The target is an MGMT family protein from Pseudomonadota, or possibly one domain of it. The family is best known for repairing alkylated guanine in DNA.

Target sequence: MRNRQSWADRLAQSTPRVIKPIPEKMAKRLGPGSMVVPSPADVDAVIRTVGKRKLVTAREIGASLARRYKTTVCCTVTTGICAWITAHAAHEAELLGKPRITPYWRVLKPGGEINGKYPGGLAGIRKRLEEEGHVIVRQGKRLVVKDFEKKLAVI

Starting binder: QKFTKKEIKKALKKALKKARKSISKDKFEEIIEEVIDFALPELESEFDSEEELEELFEFVFENFNF

This is the structural model for those sequences.
């Protein structure tokens, strides 16, 4: 077993949240404003508010963070990385027997696709979502939550 | 799909060079996978060019520690 940075360490060593003007080229198209770059702890806190039988994507997480920190937008790239860090940290916590882990299985890819890169893989994520009453359907190569848009959390 | 994986990877590499940052190969691939899997549709709705994507990645590397 190798000594590598644990997911809990990545979460705890988080870069503080940063709020900066929208980068110049983006601002030409989007208009002037501000962008929040969240910490993993910020994203973890948002995901923890997603209740049973509710779902989110990067869009909902980002919008929530932008509202909370009073910015124009939230950085989608770092939101995704933060969500991934929190998912693995939650899995570590679960293996240690900790209660009320961050419900990362409720975080979907665009279009309502379940995220097989999260702990448990496609089978594990599907099982957790089905236990919460969701119906998973195949759309081509993708496994998606049926009617996911109607189940998006208000956060 | 507005951006190919090759274009995303190129923009990411350029951003790292401009930011004078280096990251491990494993973290580089993690970032590419997260961009493609999680962020891409939002990025494509908000950006029209590789230059804008590169600017976003530079901003990320200046303000976020992976």
């Amino acid at each position: 077993m190798r000594n590598r940075q644990s997911w809990a360490d990545r979460l705890a060593q988080s870069t503080p949240r940063v709020i900066k003007p929208i980068p110049e080229k983006m601002a030409k198209r989007l208009g002037p404003g501000s962008m929040v770059v969240p910490s993993p702890a910020d994203v973890d806190a948002v995901i923890r508010t997603v209740g049973k039988r509710k779902l989110v994507t990067a869009r909902e997480i980002g919008a929530s963070l932008a509202r909370r920190y009073k910015t124009t937008v939230c950085c989608t790239v770092t939101t995704g990385i933060c969500a991934w860090i929190t998912a693995h940290a939650a899995h570590e916590a679960e293996l240690l027997g900790k209660p009320r882990i961050t419900p990362y299985w409720r975080v979907l890819k665009p279009g309502g696709e379940i995220n097989g890169k999260y702990p448990g893989g496609l089978a594990g994520i599907r099982k957790r979502l089905e236990e919460e009453g969701h119906v998973i359907v195949r759309q081509g190569k993708r496994l998606v939550v049926k009617d996911f848009e109607k189940k998006l959390a208000v956060i | 799909q507005k951006f190919t994986k090759k274009e995303i990877k190129k923009a990411l590499k350029k951003a790292l060079k401009k930011a004078r940052k280096s990251i491990s190969k494993d973290k580089f691939e993690e970032i590419i996978e997260e961009v493609i899997d999680f962020a891409l549709p939002e990025l494509e709705s908000e950006f029209d060019s590789e230059e804008e994507l590169e600017e976003l990645f530079e901003f990320v590397f200046e303000n976020f520690n992976f």

The site centers on a largely uncharged stretch of the target, T76 to W84, with M26, M35 and V37 nearby and the basic residues R10, R29, R59, K109 and K117 around it. The binder meets it with its second and third helices and its C-terminal tail. Each candidate is made from the best design so far, the parent sequence, and compared with it. All structures and binding outcomes here are computed predictions, not measurements.

## Candidate 1: F64L

F64, in the binder's tail, rests against target V37, P40, T78, I81 and C82. Replacing it with leucine is strongly disfavored by the calculation, and the mutation is dropped. The variant has no reliable placement on the target. Leucine is also hydrophobic, so the likely problem is the loss of the ring's size and flat shape.

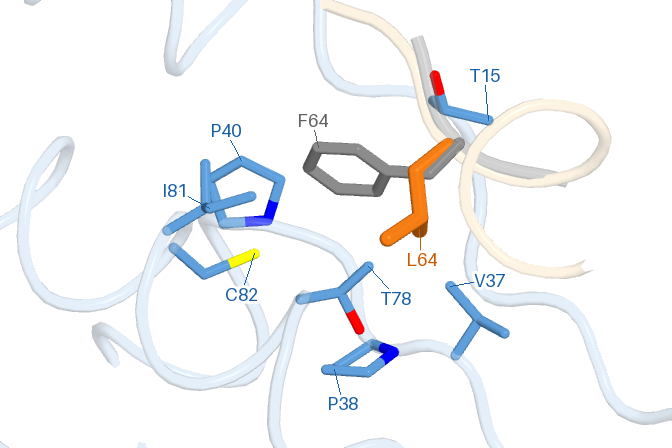
F64L beside target V37, P40, T78, I81 and C82, with the old side chain in gray, the new one in orange and target residues in blue. Only one of the repeated predictions is pictured each time, with dashes for its possible hydrogen bonds; the text goes by what most predictions agree on, which may be fewer bonds.

## Candidate 2: F38M

The binder's F38, on helix 2, contacts target A58, T79, G80 and V107. With methionine here, the design is expected to be a stronger binder, and it becomes the parent sequence. M38 lies against target G80 and K109, while binder N63 gains a hydrogen bond to target K20. A flexible side chain may settle more easily on this surface, though the contacts alone do not explain the gain.

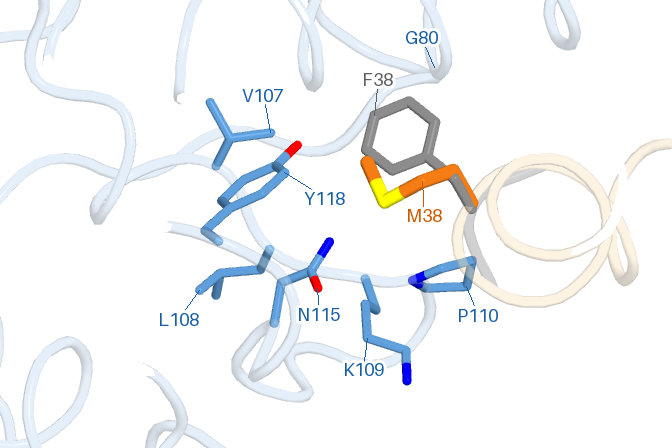
F38M with target G80, V107, K109 and P110.

## Candidate 3: F47L

In the parent sequence, F47 sits in the loop between helices 2 and 3, touching target R29 and L30. Leucine is predicted to be advantageous and is carried forward. L47 moves onto target M26, and binder E52 picks up K25 and M26, although a few contacts lapse elsewhere. The smaller side chain may let the start of helix 3 nestle closer to this target helix.

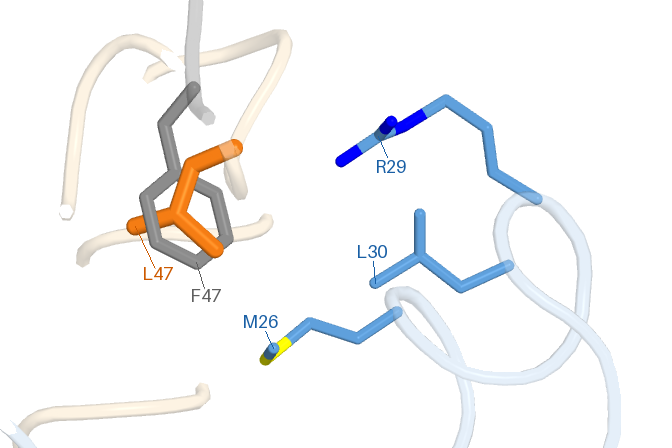
F47L with target M26, R29 and L30.

## Candidate 4: E42K and F66L

On binder helix 2, E42 forms a salt bridge with target R59 and touches T76. The terminal F66 contacts target I81 and makes a backbone hydrogen bond to R10. Together the mutations are expected to hurt badly, and neither is kept.

The binder adopts a different pose, with K42 near target T15, P38 and C82, and L66 without a lasting contact. Repulsion between lysine and R59 is a plausible cause, but so is the loss of the terminal ring.

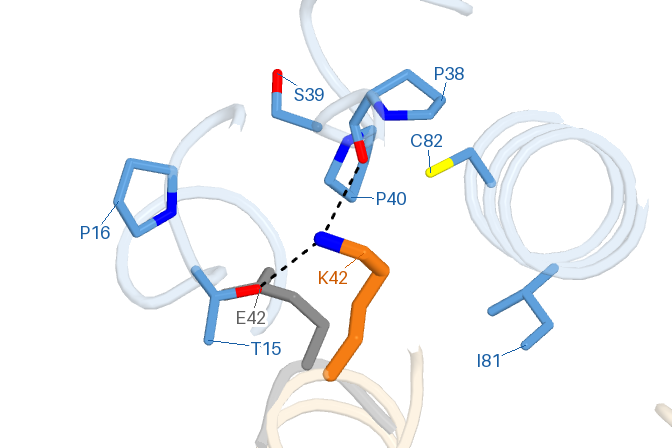
E42K in superposed binder models, with target T15, P38 and C82.

## Candidate 5: F64M

The binder's F64 now lies against target V37, T78, I81 and C82. Methionine is predicted to be very damaging, so phenylalanine stays. M64 reaches only T78, and binder F66 loses its backbone hydrogen bond to target R10. Taken with the leucine result, this suggests that the patch needs a broad aromatic ring, which may also hold the tail in place.

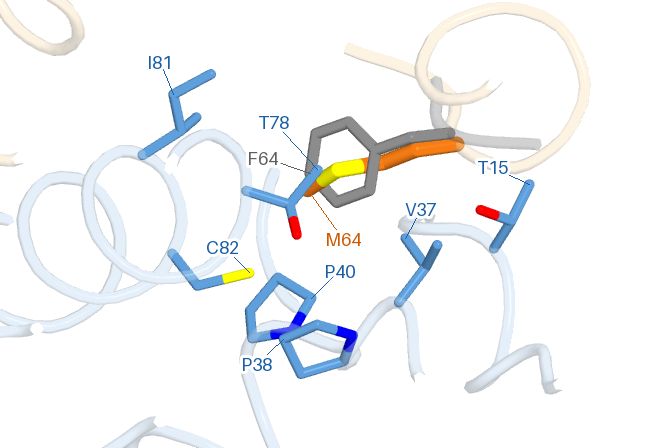
F64M with target V37, T78, I81 and C82.

## Candidate 6: E42D

This mutation shortens binder E42, which pairs with target R59 and touches T76. The calculation shows no real preference, and the parent sequence stands. D42 keeps both the salt bridge and the T76 contact. Negative charge seems to count for more here than exact reach.

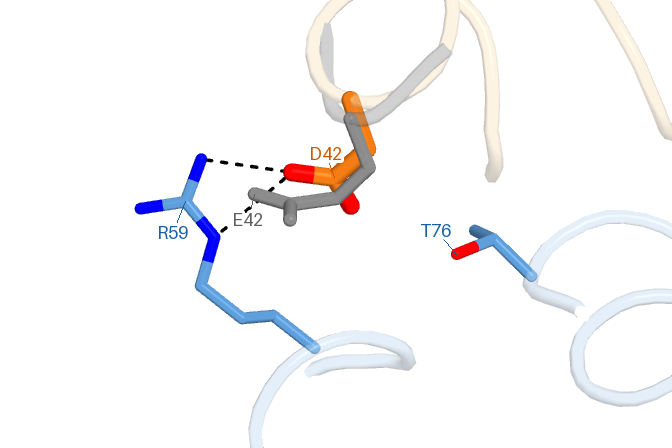
E42D with target R59 and T76.

## Candidate 7: E52D

E52, on binder helix 3, lies along target K25 and M26 and forms a salt bridge with R29. The aspartate variant is expected to be a much weaker binder and is set aside.

D52 keeps the salt bridge but leaves K25 and M26. Despite some new contacts elsewhere, binder L47 also loses target M26, and L43 loses V77. Glutamate's extra methylene probably supplies useful packing, and aspartate is generally less comfortable in a helix. The same substitution can thus behave very differently at two positions.

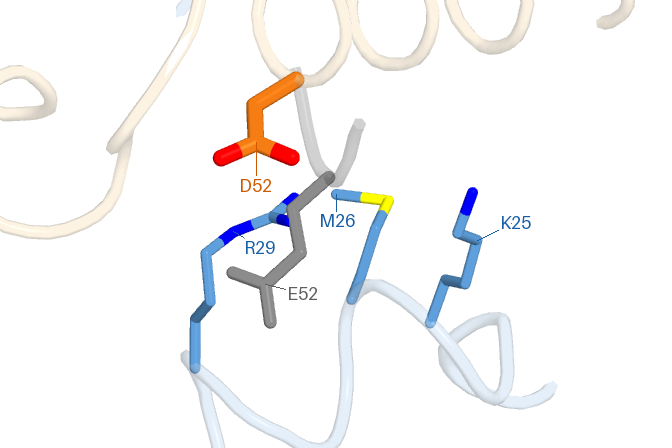
E52D with target K25, M26 and R29.

## Candidate 8: I32L and M38F

Both positions are on binder helix 2, where I32 has no consistent target contact and M38 touches G80 and K109. The pair is predicted to be tolerated, without benefit, and is not adopted.

L32 stays out of the interface. F38 contacts target A58, G80 and V107, while binder D37 loses its salt bridge to K109. Methionine's earlier advantage may depend on the surrounding sequence, or I32L may offset its loss.

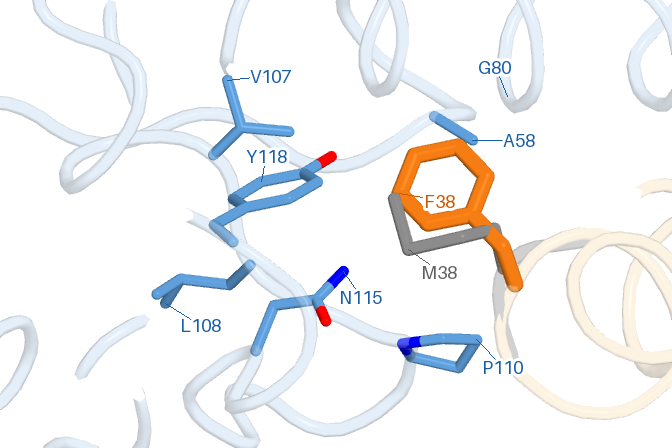
M38F with target A58, G80 and V107.

## Candidate 9: E34Q and S49T

E34, on binder helix 2, rests on target I81 and W84, while loop residue S49 makes no persistent target contact. This candidate is favored by the calculation, and both mutations enter the parent sequence.

Q34 adds target G80 to its contacts, and T49 remains off the target. Binder E30 gains a hydrogen bond to W84, although E52 loses its salt bridge to R29 and its contact with M26. A neutral amide should be easier to bury against nonpolar residues than a carboxylate, but neither mutation is tested alone, so the credit belongs to the pair.

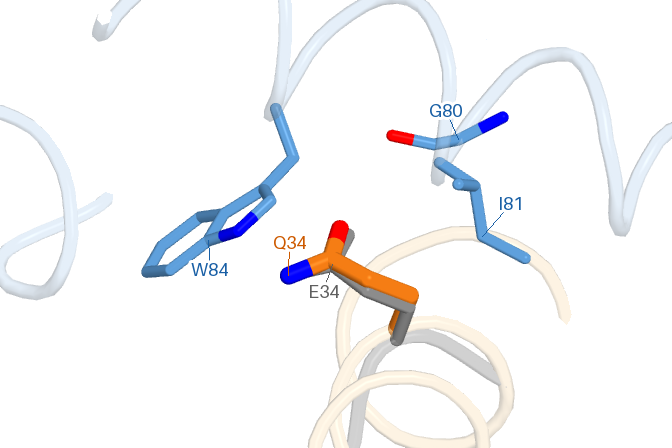
E34Q with target G80, I81 and W84.

## Candidate 10: N65K

In the binder's tail, N65 makes a backbone hydrogen bond to target T15. Lysine is expected neither to help nor to hurt, and is not retained. K65 only grazes target Q13 and T15, suggesting that this side chain contributes little.

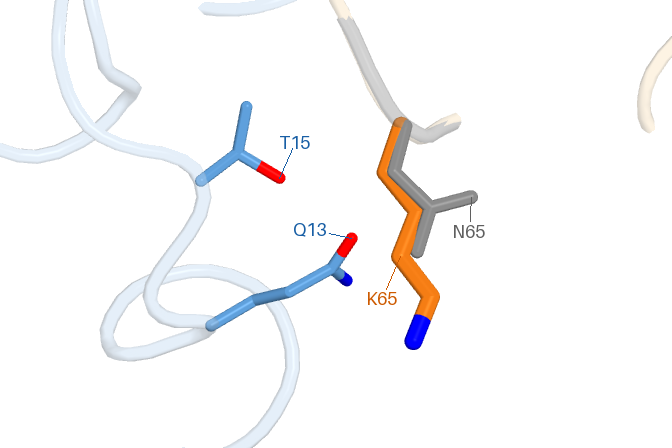
N65K with target Q13 and T15.

## Candidate 11: E46R

E46, late in binder helix 2, contacts target M26 and L30 and makes a backbone hydrogen bond to R29. The calculation strongly disfavors arginine, and the parent sequence is unchanged. The binder takes another pose, putting R46 against target R10, S14 and I85. A large positive side chain near R29 probably makes the original arrangement unfavorable.

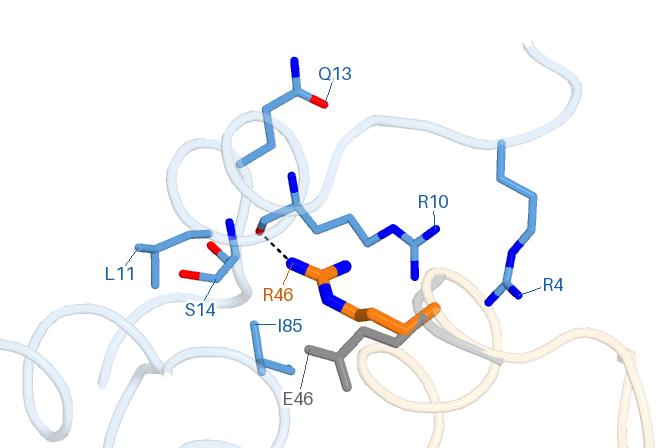
E46R in superposed binder models, with target R10, S14 and I85.

## Candidate 12: K27E and L56F

K27, on binder helix 2, sits near the like charge of target R10, and L56, on helix 3, touches target M35. Predicted binding is about the same with both mutations, so neither is carried forward.

E27 pairs with R10 and touches W84, while F56 spreads across target L30, M35 and C75. However, binder E30 loses its own salt bridge to R10, and Q34 leaves G80 and I81. The gains and losses may simply cancel.

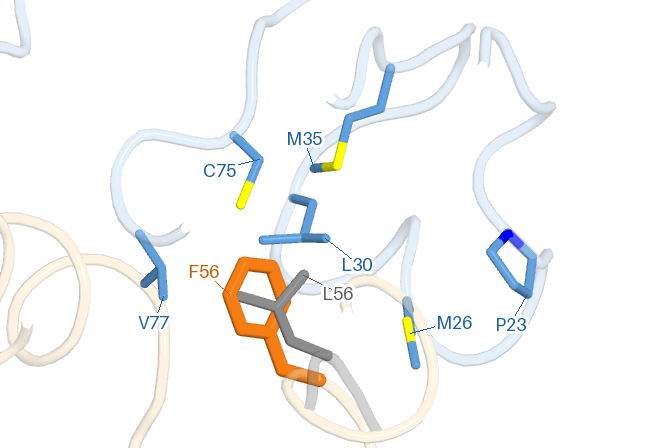
L56F with target L30, M35 and C75.

## Candidate 13: M38L and F64G

Binder M38 touches target G80 and K109, and F64 covers V37, T78, I81 and C82. The double mutation is predicted to be severely damaging and is discarded. No dependable pose emerges. Glycine removes the side chain and loosens the tail, making F64G the likelier cause given the earlier results at 64, but M38L cannot be judged separately.

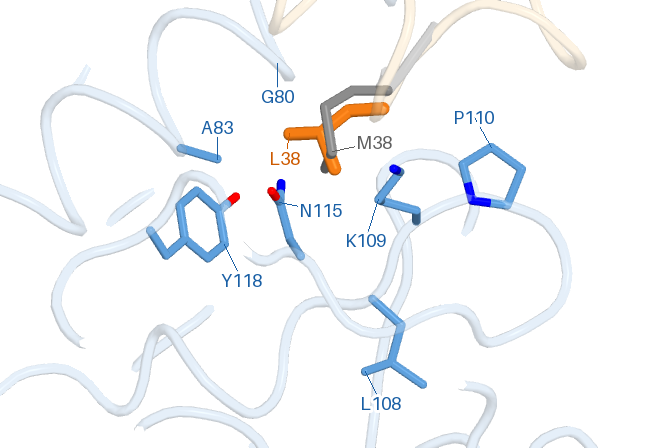
M38L with target G80, K109 and P110.

## Candidate 14: S45E and E46L

On binder helix 2, S45 just brushes target R29, while E46 contacts M26 and L30 and hydrogen-bonds to R29 through the backbone. The pair comes out level in the calculation, leaving the parent sequence in place.

E45 forms a salt bridge with target R59, and L46 preserves the glutamate's contacts. Position 46 apparently can do without negative charge, at least beside E45, even though arginine fares poorly there.

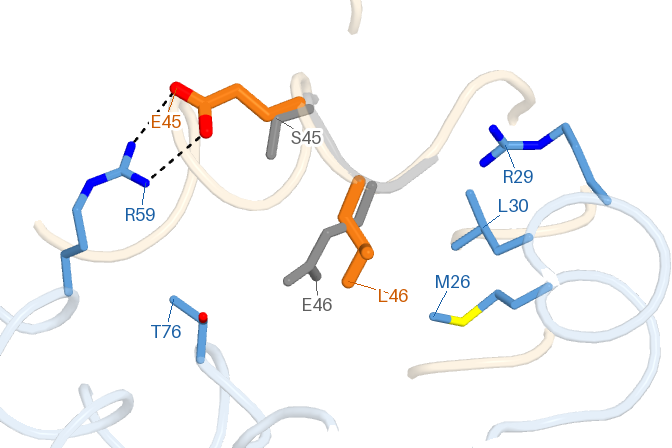
S45E and E46L with target M26, R29, L30 and R59.

## Candidate 15: E33D

E33, on binder helix 2, makes only glancing contact with target K117. Aspartate is predicted to be neutral and is not taken up. D33 does form a salt bridge with K117, but such a pair at the edge of an interface may gain little over contact with water.

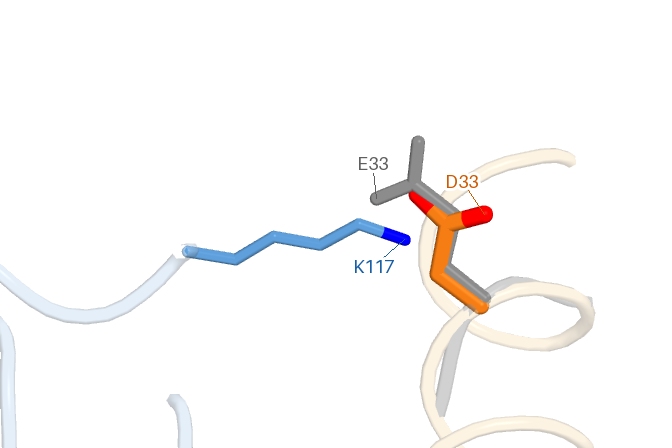
E33D with target K117.

## Candidate 16: S45E

Binder S45, in faint contact with target R29, now changes to glutamate on its own. Expected binding is essentially unchanged, and serine stays. E45 again pairs with target R59, and binder E42 gains a hydrogen bond to T76. Since E42 already engages R59, a second acid may be redundant.

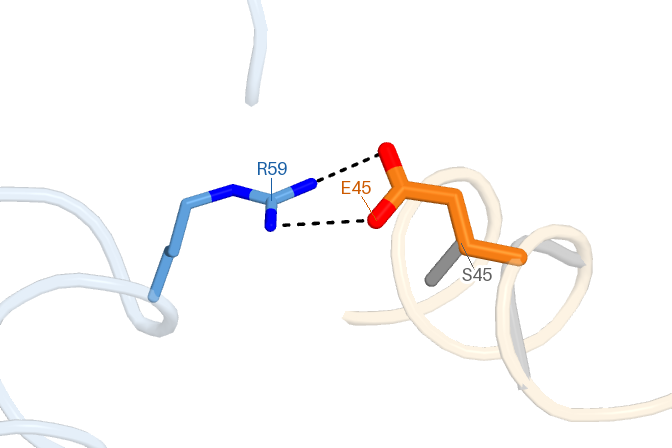
S45E with target R59.

## Candidate 17: S45N

The same binder serine, at the fringe of target R29, becomes asparagine. This is predicted to be tolerated but brings no gain, so it is not kept. N45 also only skims R29, consistent with a permissive position at the rim.

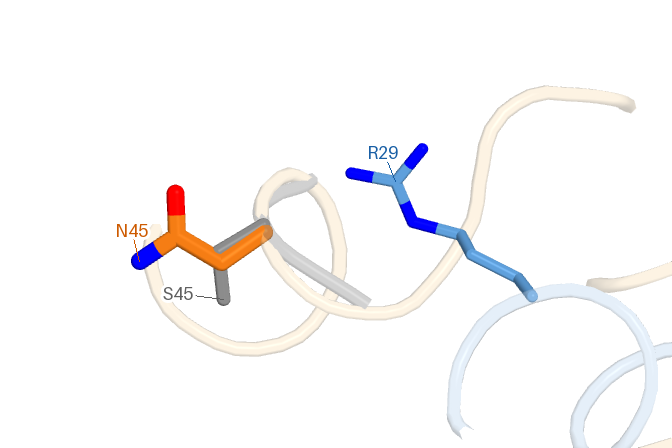
S45N with target R29.

## Candidate 18: L47F

The binder's loop residue L47 rests on target M26. Restoring phenylalanine is neither favored nor disfavored by the calculation, and leucine remains. F47 returns to target R29 and L30, binder L56 picks up M26, and E30 loses its hydrogen bond to W84. Leucine's earlier advantage does not recur, perhaps because the parent sequence has since gained Q34 and T49.

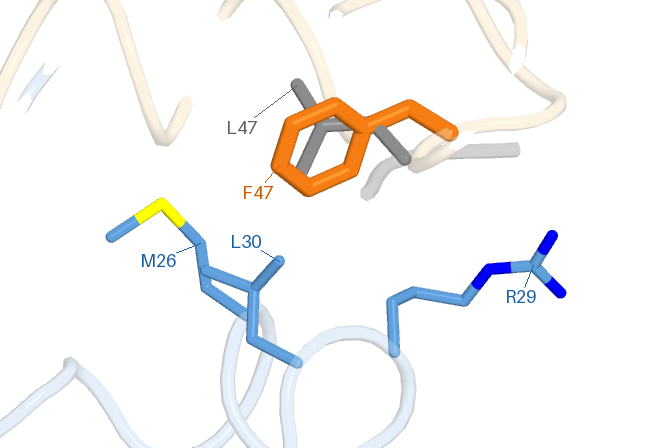
L47F with target M26, R29 and L30.

## Candidate 19: N63M

N63, at the end of binder helix 3, touches target V18 on a strand. Methionine is expected to hurt greatly and is rejected. The variant cannot be placed with confidence. The lone contact does not explain so large an effect, though asparagine may help end the helix and orient the neighboring F64.

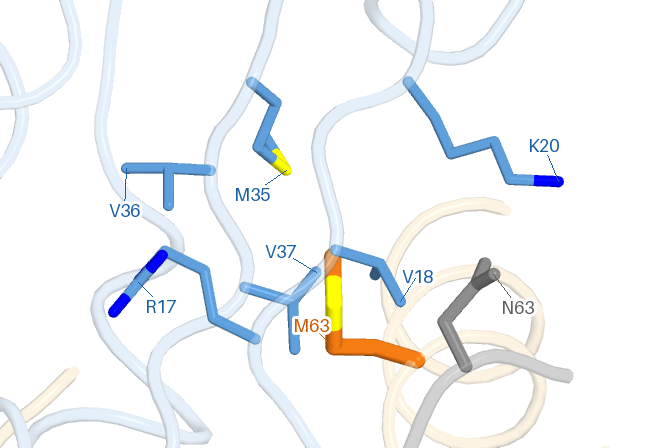
N63M with target V18, K20, M35 and V37.

## What the predictions favor

The best design overall is candidate 9, which carries E34Q, F38M, F47L and S49T. It is expected to be a much stronger binder than the start, and its interface is predicted with confidence.

Final binder: QKFTKKEIKKALKKALKKARKSISKDKFEEIIEQVIDMALPELESELDTEEELEELFEFVFENFNF

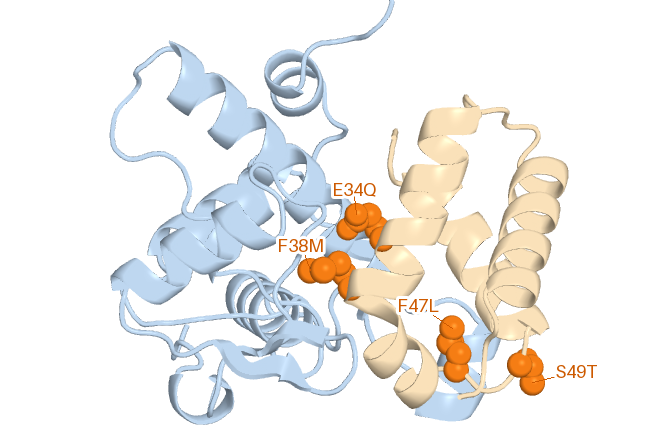
The final complex, with the target in pale blue, the binder in pale orange and the side chains that differ from the start as orange spheres.

The predictions favor an aromatic ring at binder position 64, against target V37, T78, I81 and C82, with the small polar N63 just before it. They also favor glutamate over aspartate at 52, beside target K25. Binder V35, L43, F57, F59 and V60 supply further nonpolar packing on target V77, T78, M35 and V37, although these positions are untested.

Methionine at binder 38 and leucine at 47 suit the surfaces around target G80 and M26, but phenylalanine is tolerated at each in later candidates. Neutral Q34 against target I81 and W84 is favored in combination with T49. Either acid serves at binder 42, facing target R59, while E30 and D37 pair with target R10, K109 and K117.

The changes to avoid are aliphatic replacements for F64, methionine at 63, aspartate at 52, arginine at 46, and the pairs E42K with F66L and M38L with F64G. Extra salt bridges from binder positions 33 and 45 bring no predicted benefit, so preserving the existing packing appears to matter more than adding charge pairs at the rim.